Design review of an antibody Fv against a bacterial EthD family reductase

Target, the EthD family reductase: MTNDEGRTNSTFVIRPLSFVKTQMLKVISLLKRRDDMSREEFYNWAMEHGERGKNIPTLKQYRINVARLDEPEAAFDAISEMWFDDVAAFDAGFATEVGKAAREDAMAHCSQRVHVRVEENILK

Starting Fv, numbered sequentially along each chain: VH: QVQLVQSGAEVKKPGSSVKVSCKASGGSFSKYYFSWVRQAPGQGLEWMGGINVKYDRTNYAQKFQGRVTITADESTSTAYMELSSLRSEDTAVYYCARGLDSSSDVVFAVWGQGTTVTVSS VL: QSVLTQPPSVSEAPRQRVTISCSGSSSNFRFLLVNWYQQLPGKAPKLLIYYNNLRASGVSDRFSGSKSGTSASLAISGLQSEDEADYYCAALLSSSRENVFGGGTQLTVL

In silico complex, binder last:
């Protein structure tokens, strides 16, 4: 592909598979608000937290999923999805000032905060 | 049905204090957030502060910080708002309101009838 | 000046549709959860809409709420004379943790 190449050119060029998709590291975070926070306080925090955290330098894609406000019995109040190139990129991102601040901010507002590094499988 | 019944009208002199009560009947009290909202004559609604009864946690609008005290008495299912150092501009109707459910402190689903406080010299 | 800005008044004919706007000057407005209250003359306020677009129990489906990144709107369809009231938007400000009301909008049905 890119490389490549002229299609009628008989020159043999060994190209890396430069457009082979590599699976990124995906991290799921499960967040539960502190017992003394209202849904509204947590919702407002989560959106502002996301706006700050999107600036983590190694973070490639970021989504925050807030539990439906009309369903009060949700097991967690938010689920975030983060994508990094690899584990080294994840570690480097959270070592930056932005990343450290984001971690500290989440620890201050959540009674539970669980990370799972996942193997994503898209089935439909 | 939950009802919020407030104490009667008050006439006060400048510099004094007023304490308005808000009794919840026909429903739960202790798991809810109760707010106080006032309305001066011909003016809009103004939030003053509130209390989460379960956690005994208060928060106040900055404008009233230092002059307002909000408390709750679970044994009588009654919230109170006390405003000190009264001025003529504190003349208003004072409402209490209850949150939607035990996890909401900003959706004012139930309102008291209001208490008129007149501050005159 | 209120953090949440509403037009002071709106009017519309019976059976028509009216919208009442609520806007904030802050870039954080897009994250606010906006509630709407109706206040009939001489009465306590009544919750109509909460969390931007959810209708309170017992509120007619003629009332609906919506929100964009810069403003929220209350829509009233099929206007009736009993809809004449003051309407207030409200939100919790995350930075100060204060509840704020807009200045209110007087609706006239003529």
């Amino acid at each position: 592909m890119t490389n490549d190449e002229g299609r009628t050119n008989s020159t043999f060029v060994i190209r890396p598979l430069s457009f082979v998709k590599t699976q990124m590291l995906k991290v799921i975070s499960l967040l539960k608000r502190r017992d003394d926070m209202s849904r509204e306080e947590f919702y407002n925090w989560a959106m502002e937290h996301g706006e700050r955290g999107k600036n983590i330098p190694t973070l490639k894609q970021y989504r925050i999923n807030v539990a439906r406000l009309d369903e009060p019995e949700a097991a967690f109040d938010a689920i975030s999805e983060m994508w990094f190139d690899d584990v080294a990129a994840f570690d480097a991102g959270f070592a930056t000032e932005v990343g450290k601040a984001a971690r500290e901010d989440a620890m201050a507002h959540c009674s539970q905060r669980v990370h799972v590094r996942v193997e994503e499988n898209i089935l439909k | 049905q939950v009802q919020l019944v407030q104490s009667g009208a008050e006439v006060k002199k400048p510099g004094s204090s007023v304490k308005v009560s808000c009794k919840a009947s026909g429903g739960s009290f202790s798991k809810y957030y109760f707010s106080w909202v006032r309305q001066a004559p011909g003016q809009g609604l103004e939030w003053m502060g509130g209390i989460n009864v379960k956690y005994d946690r208060t928060n106040y609008a900055q404008k009233f910080q230092g002059r307002v005290t909000i408390t709750a008495d679970e044994s009588t299912s009654t919230a109170y708002m006390e405003l000190s150092s009264l001025r003529s501009e504190d003349t208003a109707v004072y409402y209490c309101a209850r949150g939607l459910d035990s996890s909401s402190d900003v959706v004012f689903a139930v309102w008291g009838q209001g208490t008129t406080v007149t501050v005159s010299s | 000046q209120s953090v949440l800005t509403q037009p002071p008044s709106v009017s519309e004919a019976p059976r028509q549709r009216v919208t009442i706007s609520c806007s904030g000057s802050s870039s954080n407005f897009r994250f606010l959860l906006v509630n709407w209250y109706q206040q009939l003359p001489g009465k306590a306020p009544k919750l109509l809409i909460y969390y931007n677009n959810l209708r309170a129990s017992g509120v007619s489906d003629r009332f609906s709420g919506s929100k964009s990144g810069t403003s929220a709107s209350l829509a009233i369809s099929g206007l009736q004379s009993e809809d004449e009231a003051d309407y207030y938007c409200a939100a919790l400000l995350s930075s100060s943790r204060e509840n704020v009301f807009g200045g209110g909008t007087q609706l006239t049905v003529l």

All structures and binding outcomes described here were predicted computationally, not measured.

The first mutant was heavy S103Y, in CDR-H3, where the serine rested against target R39 and shared a backbone hydrogen bond with it. The calculation strongly disfavored it, and the starting sequence remained the parent. No reliable pose emerged, possibly because a tyrosine ring could not fit where the two backbones met.

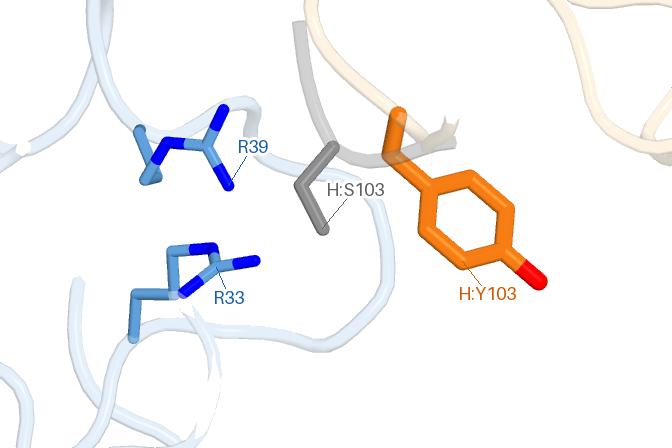
Heavy S103Y overlaid on the parent's pose near target R33 and R39, with the old side chain in gray, the new one in orange and target residues in blue. The close-ups each come from a single predicted structure, whose polar contacts are dashed; a bond that most other predictions lack is treated as absent in the text.

Heavy S104N + light L54K altered a CDR-H3 serine that hydrogen-bonded to target E40 and a CDR-L2 leucine that grazed target D70. Predicted affinity decreased sharply, and the mutant could not be placed with confidence. Asparagine may have been too long to reproduce the serine's bond, though either mutation could have been responsible.

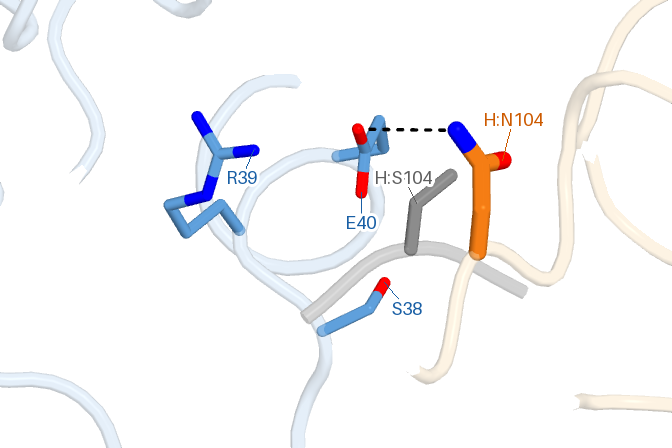
Heavy S104N with target S38, R39 and E40.

Heavy V106S + light F31N replaced a CDR-H3 valine lying against target E40 and a CDR-L1 phenylalanine covering the helical target residues M47, E48 and E51. The pair was predicted to diminish binding greatly. No dependable complex formed, perhaps because two small polar side chains could not replace the lost nonpolar surface.

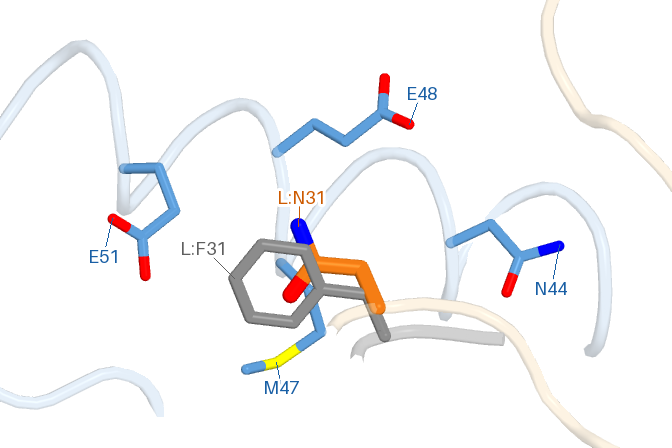
Light F31N with target N44, M47, E48 and E51.

Light L92F changed a CDR-L3 leucine that sat against target E40 and E41 while its backbone hydrogen-bonded to target N44. This was predicted to be very harmful and left the binding mode uncertain. Both side chains are hydrophobic, so the ring's size and rigidity were the likelier problem.

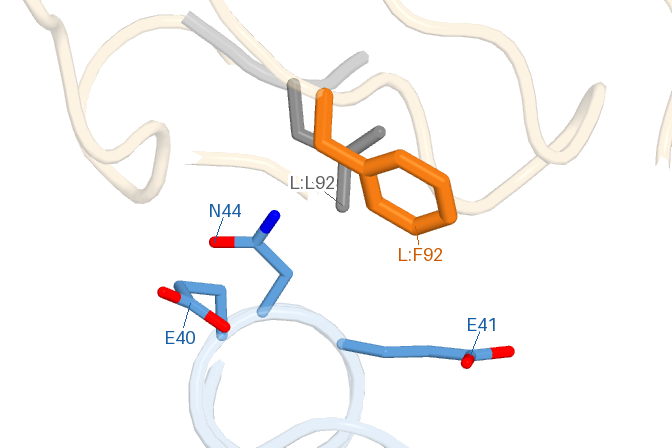
Light L92F with target E40, E41 and N44.

Heavy S103D + light F31S combined changes at the serine beside target R39 and the phenylalanine over target M47. The calculation heavily disfavored the mutant and gave no credible pose. Aspartate might in principle pair with R39, but any such gain did not rescue a mutant that had also lost the light F31 ring.

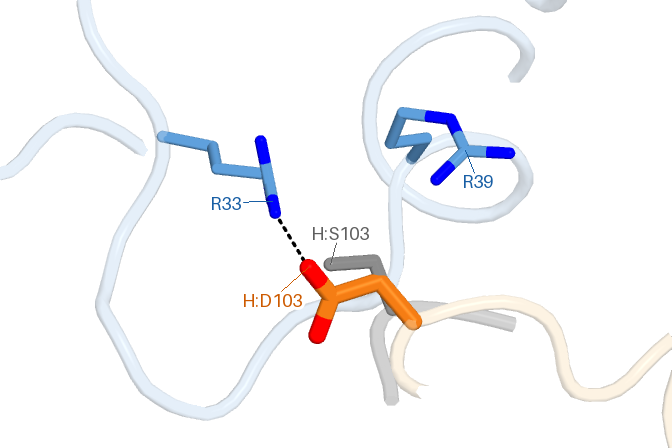
Heavy S103D with target R33 and R39.

Heavy Y33R replaced a CDR-H1 tyrosine that had no consistent contact with the target. Predicted affinity increased, and this mutant became the parent sequence. The arginine lay against target S38 and formed a salt bridge with target E41, although light R30 lost its bridge to target E51. A long, positive side chain plausibly suited this acidic surface.

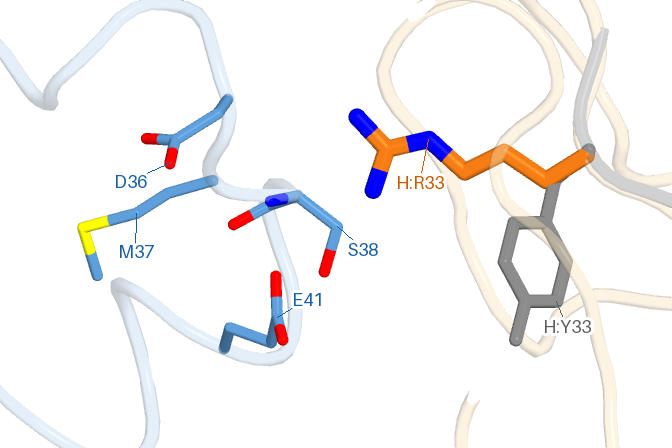
Heavy Y33R with target D36, M37, S38 and E41.

Heavy N52D altered a CDR-H2 asparagine that only brushed target D36. It was predicted to be very harmful and was not kept. The aspartate made equally little contact, while heavy S103 traded a hydrogen bond with target R33 for one with target R39, and heavy D105 gained a bond to target S38 but sat close to target E40. Extra negative charge near an acidic loop may have been costly, though the contacts hardly explained so large a drop.

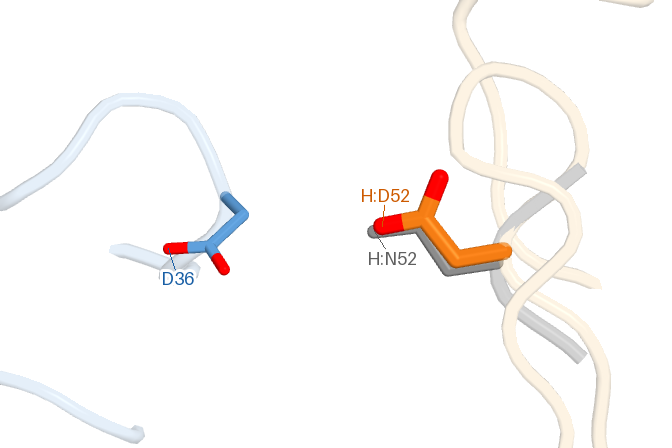
Heavy N52D with target D36.

Heavy D105S changed a CDR-H3 aspartate whose backbone bonded to target E40 but whose charge lay near target E41. The mutation was predicted to boost binding and joined Y33R in the parent sequence. Serine kept the backbone bond and hydrogen-bonded to target S38 and E40, probably relieving repulsion as well. Elsewhere, light R30 regained its salt bridge and light Y51 lost a bond to target R39.

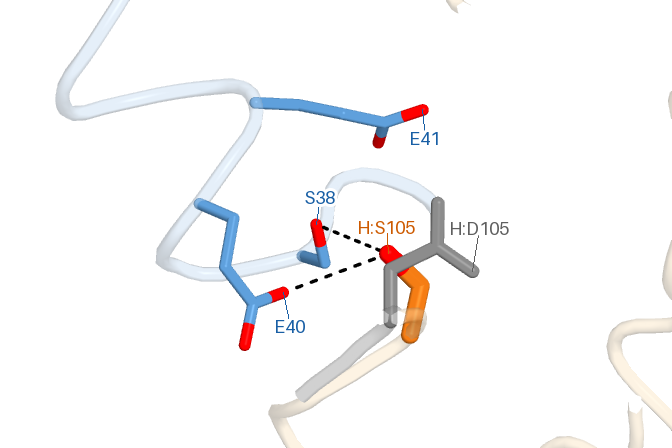
Heavy D105S with target S38, E40 and E41.

Heavy S103N replaced the serine that now hydrogen-bonded to target R33 as well as engaging target R39. Predicted affinity was essentially unchanged, so the parent stood. Asparagine reproduced all these contacts, suggesting room for a slightly larger neutral, polar residue.

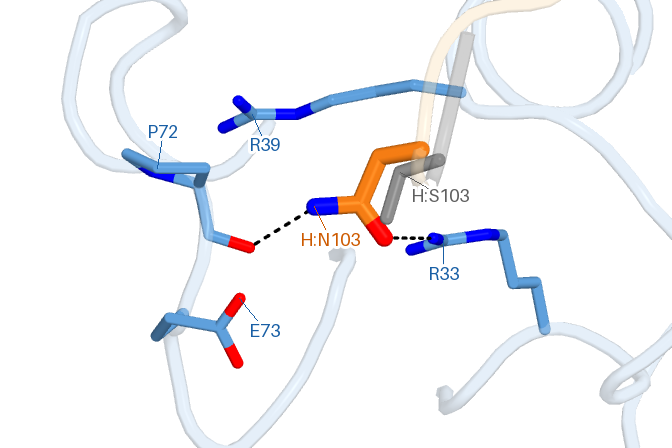
Heavy S103N with target R33, R39, P72 and E73.

Heavy R33Y reverted the arginine, which in this parent touched target S38 and bonded to the backbone of target M37. The reversion was predicted to be harmless, but brought no gain and was not adopted. Tyrosine lay against S38 and bonded to its backbone, while heavy R57 shifted its salt bridge from target D36 to E41. With heavy S105 present, the arginine seemed dispensable.

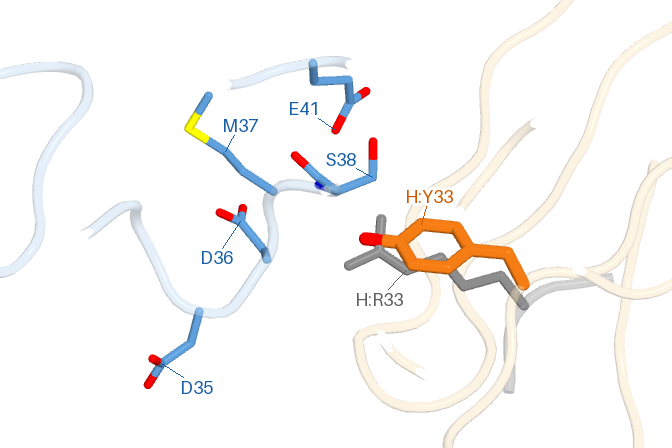
Heavy R33Y with target D35, D36, M37, S38 and E41.

Heavy R33Y + S103N joined those two mutations, replacing the arginine beside target M37 and S38 and the serine beside target R33 and R39. The calculation strongly disfavored the combination. Both new residues still touched the target but made no hydrogen bonds to it, and heavy S105 lost a bond to target E40. Two individually tolerated changes apparently loosened the same network too far.

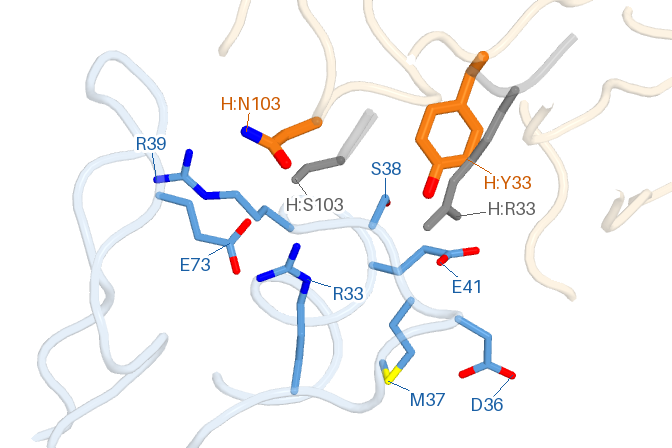
Heavy R33Y + S103N with target R33, D36, M37, S38, R39, E41 and E73.

Heavy S103D + light Y51E changed the same serine and a CDR-L2 tyrosine that hydrogen-bonded to target E40 and leaned on E40 and L69. Predicted affinity decreased steeply, and no trustworthy pose was found. Glutamate could have repelled E40 and left L69 uncovered, but the two mutations' effects could not be separated.

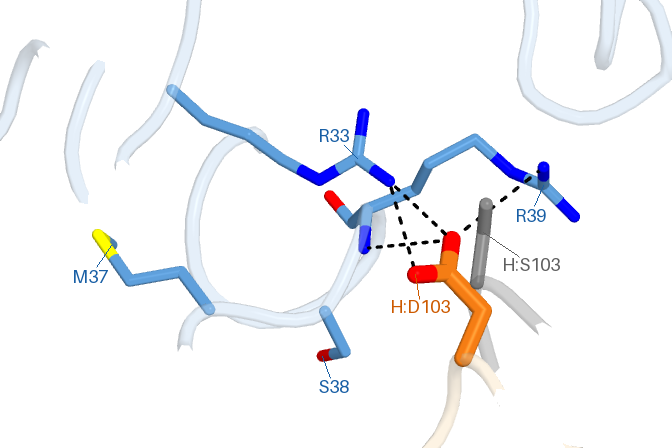
Heavy S103D with target R33, M37, S38 and R39.

Light F31N + Y51M replaced two aromatic residues, the first over target M47, E48 and E51 and the second against target E40 and L69. This was predicted to diminish binding severely. Asparagine reached only M47, methionine reached only L69, and heavy S103 lost its bond to target R33. The loss of broad ring surfaces and the tyrosine hydroxyl was a likely cause.

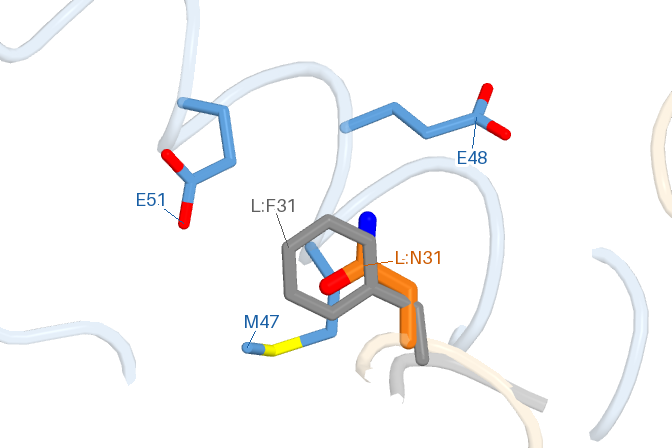
Light F31N with target M47, E48 and E51.

Heavy Y55H + V106A altered a CDR-H2 tyrosine resting on target D35 and D36 and the valine against target E40. The calculation favored the pair, and both mutations entered the parent sequence. Histidine kept both contacts and added a hydrogen bond to D35, which also gained a salt bridge from heavy K54. Alanine still touched E40, although heavy S105 lost a bond there and light R30 came near the like-charged target K54. Better pairing with D35 may explain the gain, but neither mutation was tested alone.

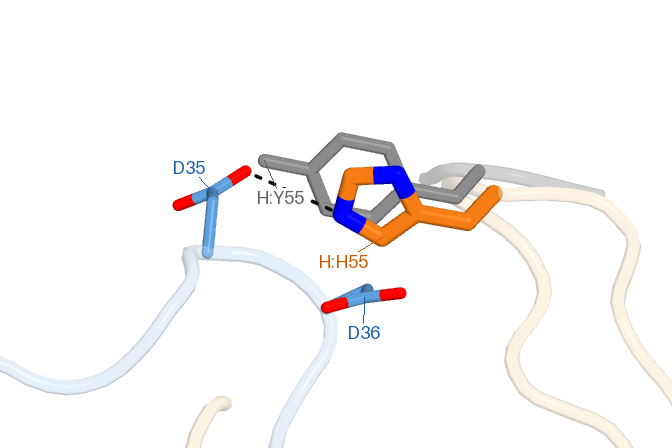
Heavy Y55H with target D35 and D36.

Heavy K54H + V107L replaced the CDR-H2 lysine bridging to target D35 and a CDR-H3 valine in marginal contact with target E40. Predicted affinity decreased, and the parent was retained. Histidine made no lasting contact and leucine remained peripheral, so the lost salt bridge was the more plausible cause.

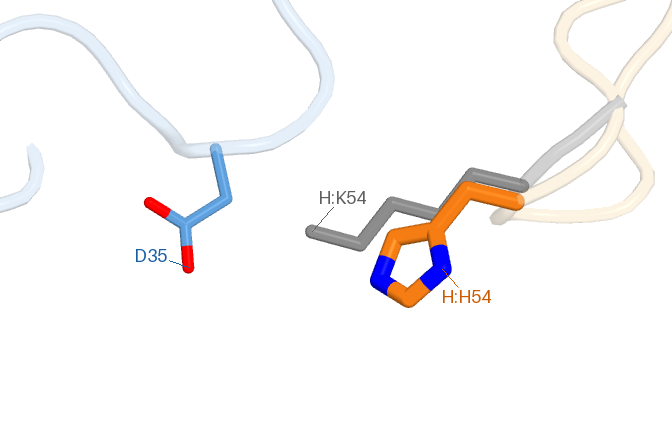
Heavy K54H with target D35.

Heavy R33Y + V53P changed the arginine against target S38 and a CDR-H2 valine with no regular target contact. The mutant was predicted to be harmful and was set aside. Neither new residue engaged the target, and heavy K54 and H55 both lost target D35, despite new bonds from heavy D101 and S103 to target R39. Proline may have reshaped CDR-H2, although the reversion could also have contributed.

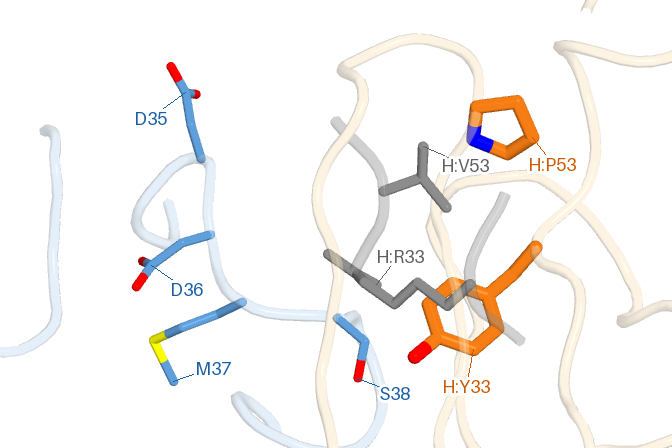
Heavy R33Y + V53P with target D35, D36, M37 and S38.

Light Y51W enlarged the tyrosine that bonded to target E40 and lay against E40 and L69. It was predicted to diminish binding. Tryptophan kept those contacts and also reached target R39, but heavy S103 lost its bond to target R33. The larger ring may have displaced CDR-H3, though the contacts gave no firm explanation.

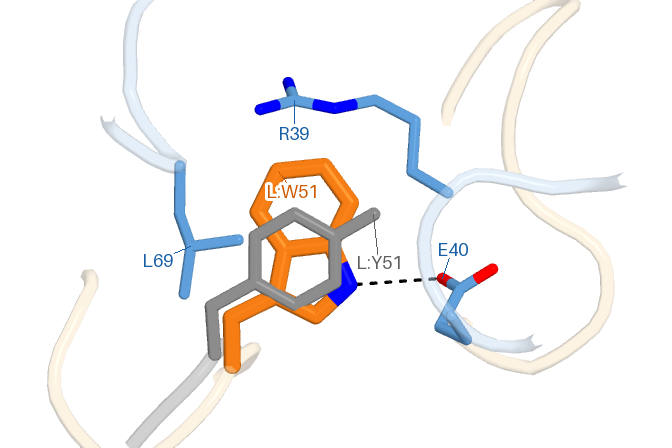
Light Y51W with target R39, E40 and L69.

The best design overall carried heavy Y33R + Y55H + D105S + V106A and an unchanged light chain. Its predicted affinity was far above the starting sequence's, with moderate confidence in the modelled interface.

Best design: VH: QVQLVQSGAEVKKPGSSVKVSCKASGGSFSKYRFSWVRQAPGQGLEWMGGINVKHDRTNYAQKFQGRVTITADESTSTAYMELSSLRSEDTAVYYCARGLDSSSSAVFAVWGQGTTVTVSS VL: QSVLTQPPSVSEAPRQRVTISCSGSSSNFRFLLVNWYQQLPGKAPKLLIYYNNLRASGVSDRFSGSKSGTSASLAISGLQSEDEADYYCAALLSSSRENVFGGGTQLTVL

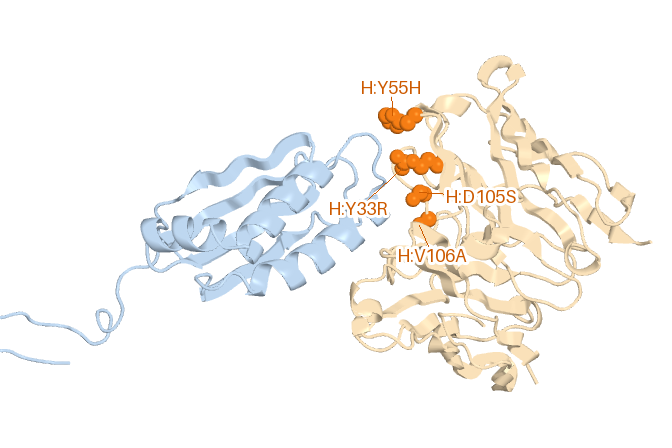
The final complex, with the target in pale blue, the binder in pale orange and side chains that differ from the start as orange spheres.

For this largely acidic site, the predictions favored small, neutral hydrogen-bonding residues at heavy 103 to 105, against target R33 and S38 to E40, with alanine accepted at heavy 106. The loop at target D35 and D36 was best served by positive or hydrogen-bonding partners, namely heavy K54, H55 and R57. Arginine at heavy 33 was predicted to help at first, but later proved replaceable as a single change.

On the light chain, the calculations favored keeping F31 over target M47, Y51 between target E40 and L69, and leucine at 92, although F31 was only ever changed alongside other residues. Light R30, L33, S94 and R97 also contacted the target but went untested. The predictions argued against larger rings at heavy 103 and light 51 and 92, against acidic residues at heavy 52 and 105, and against assuming that two harmless mutations would stay harmless together.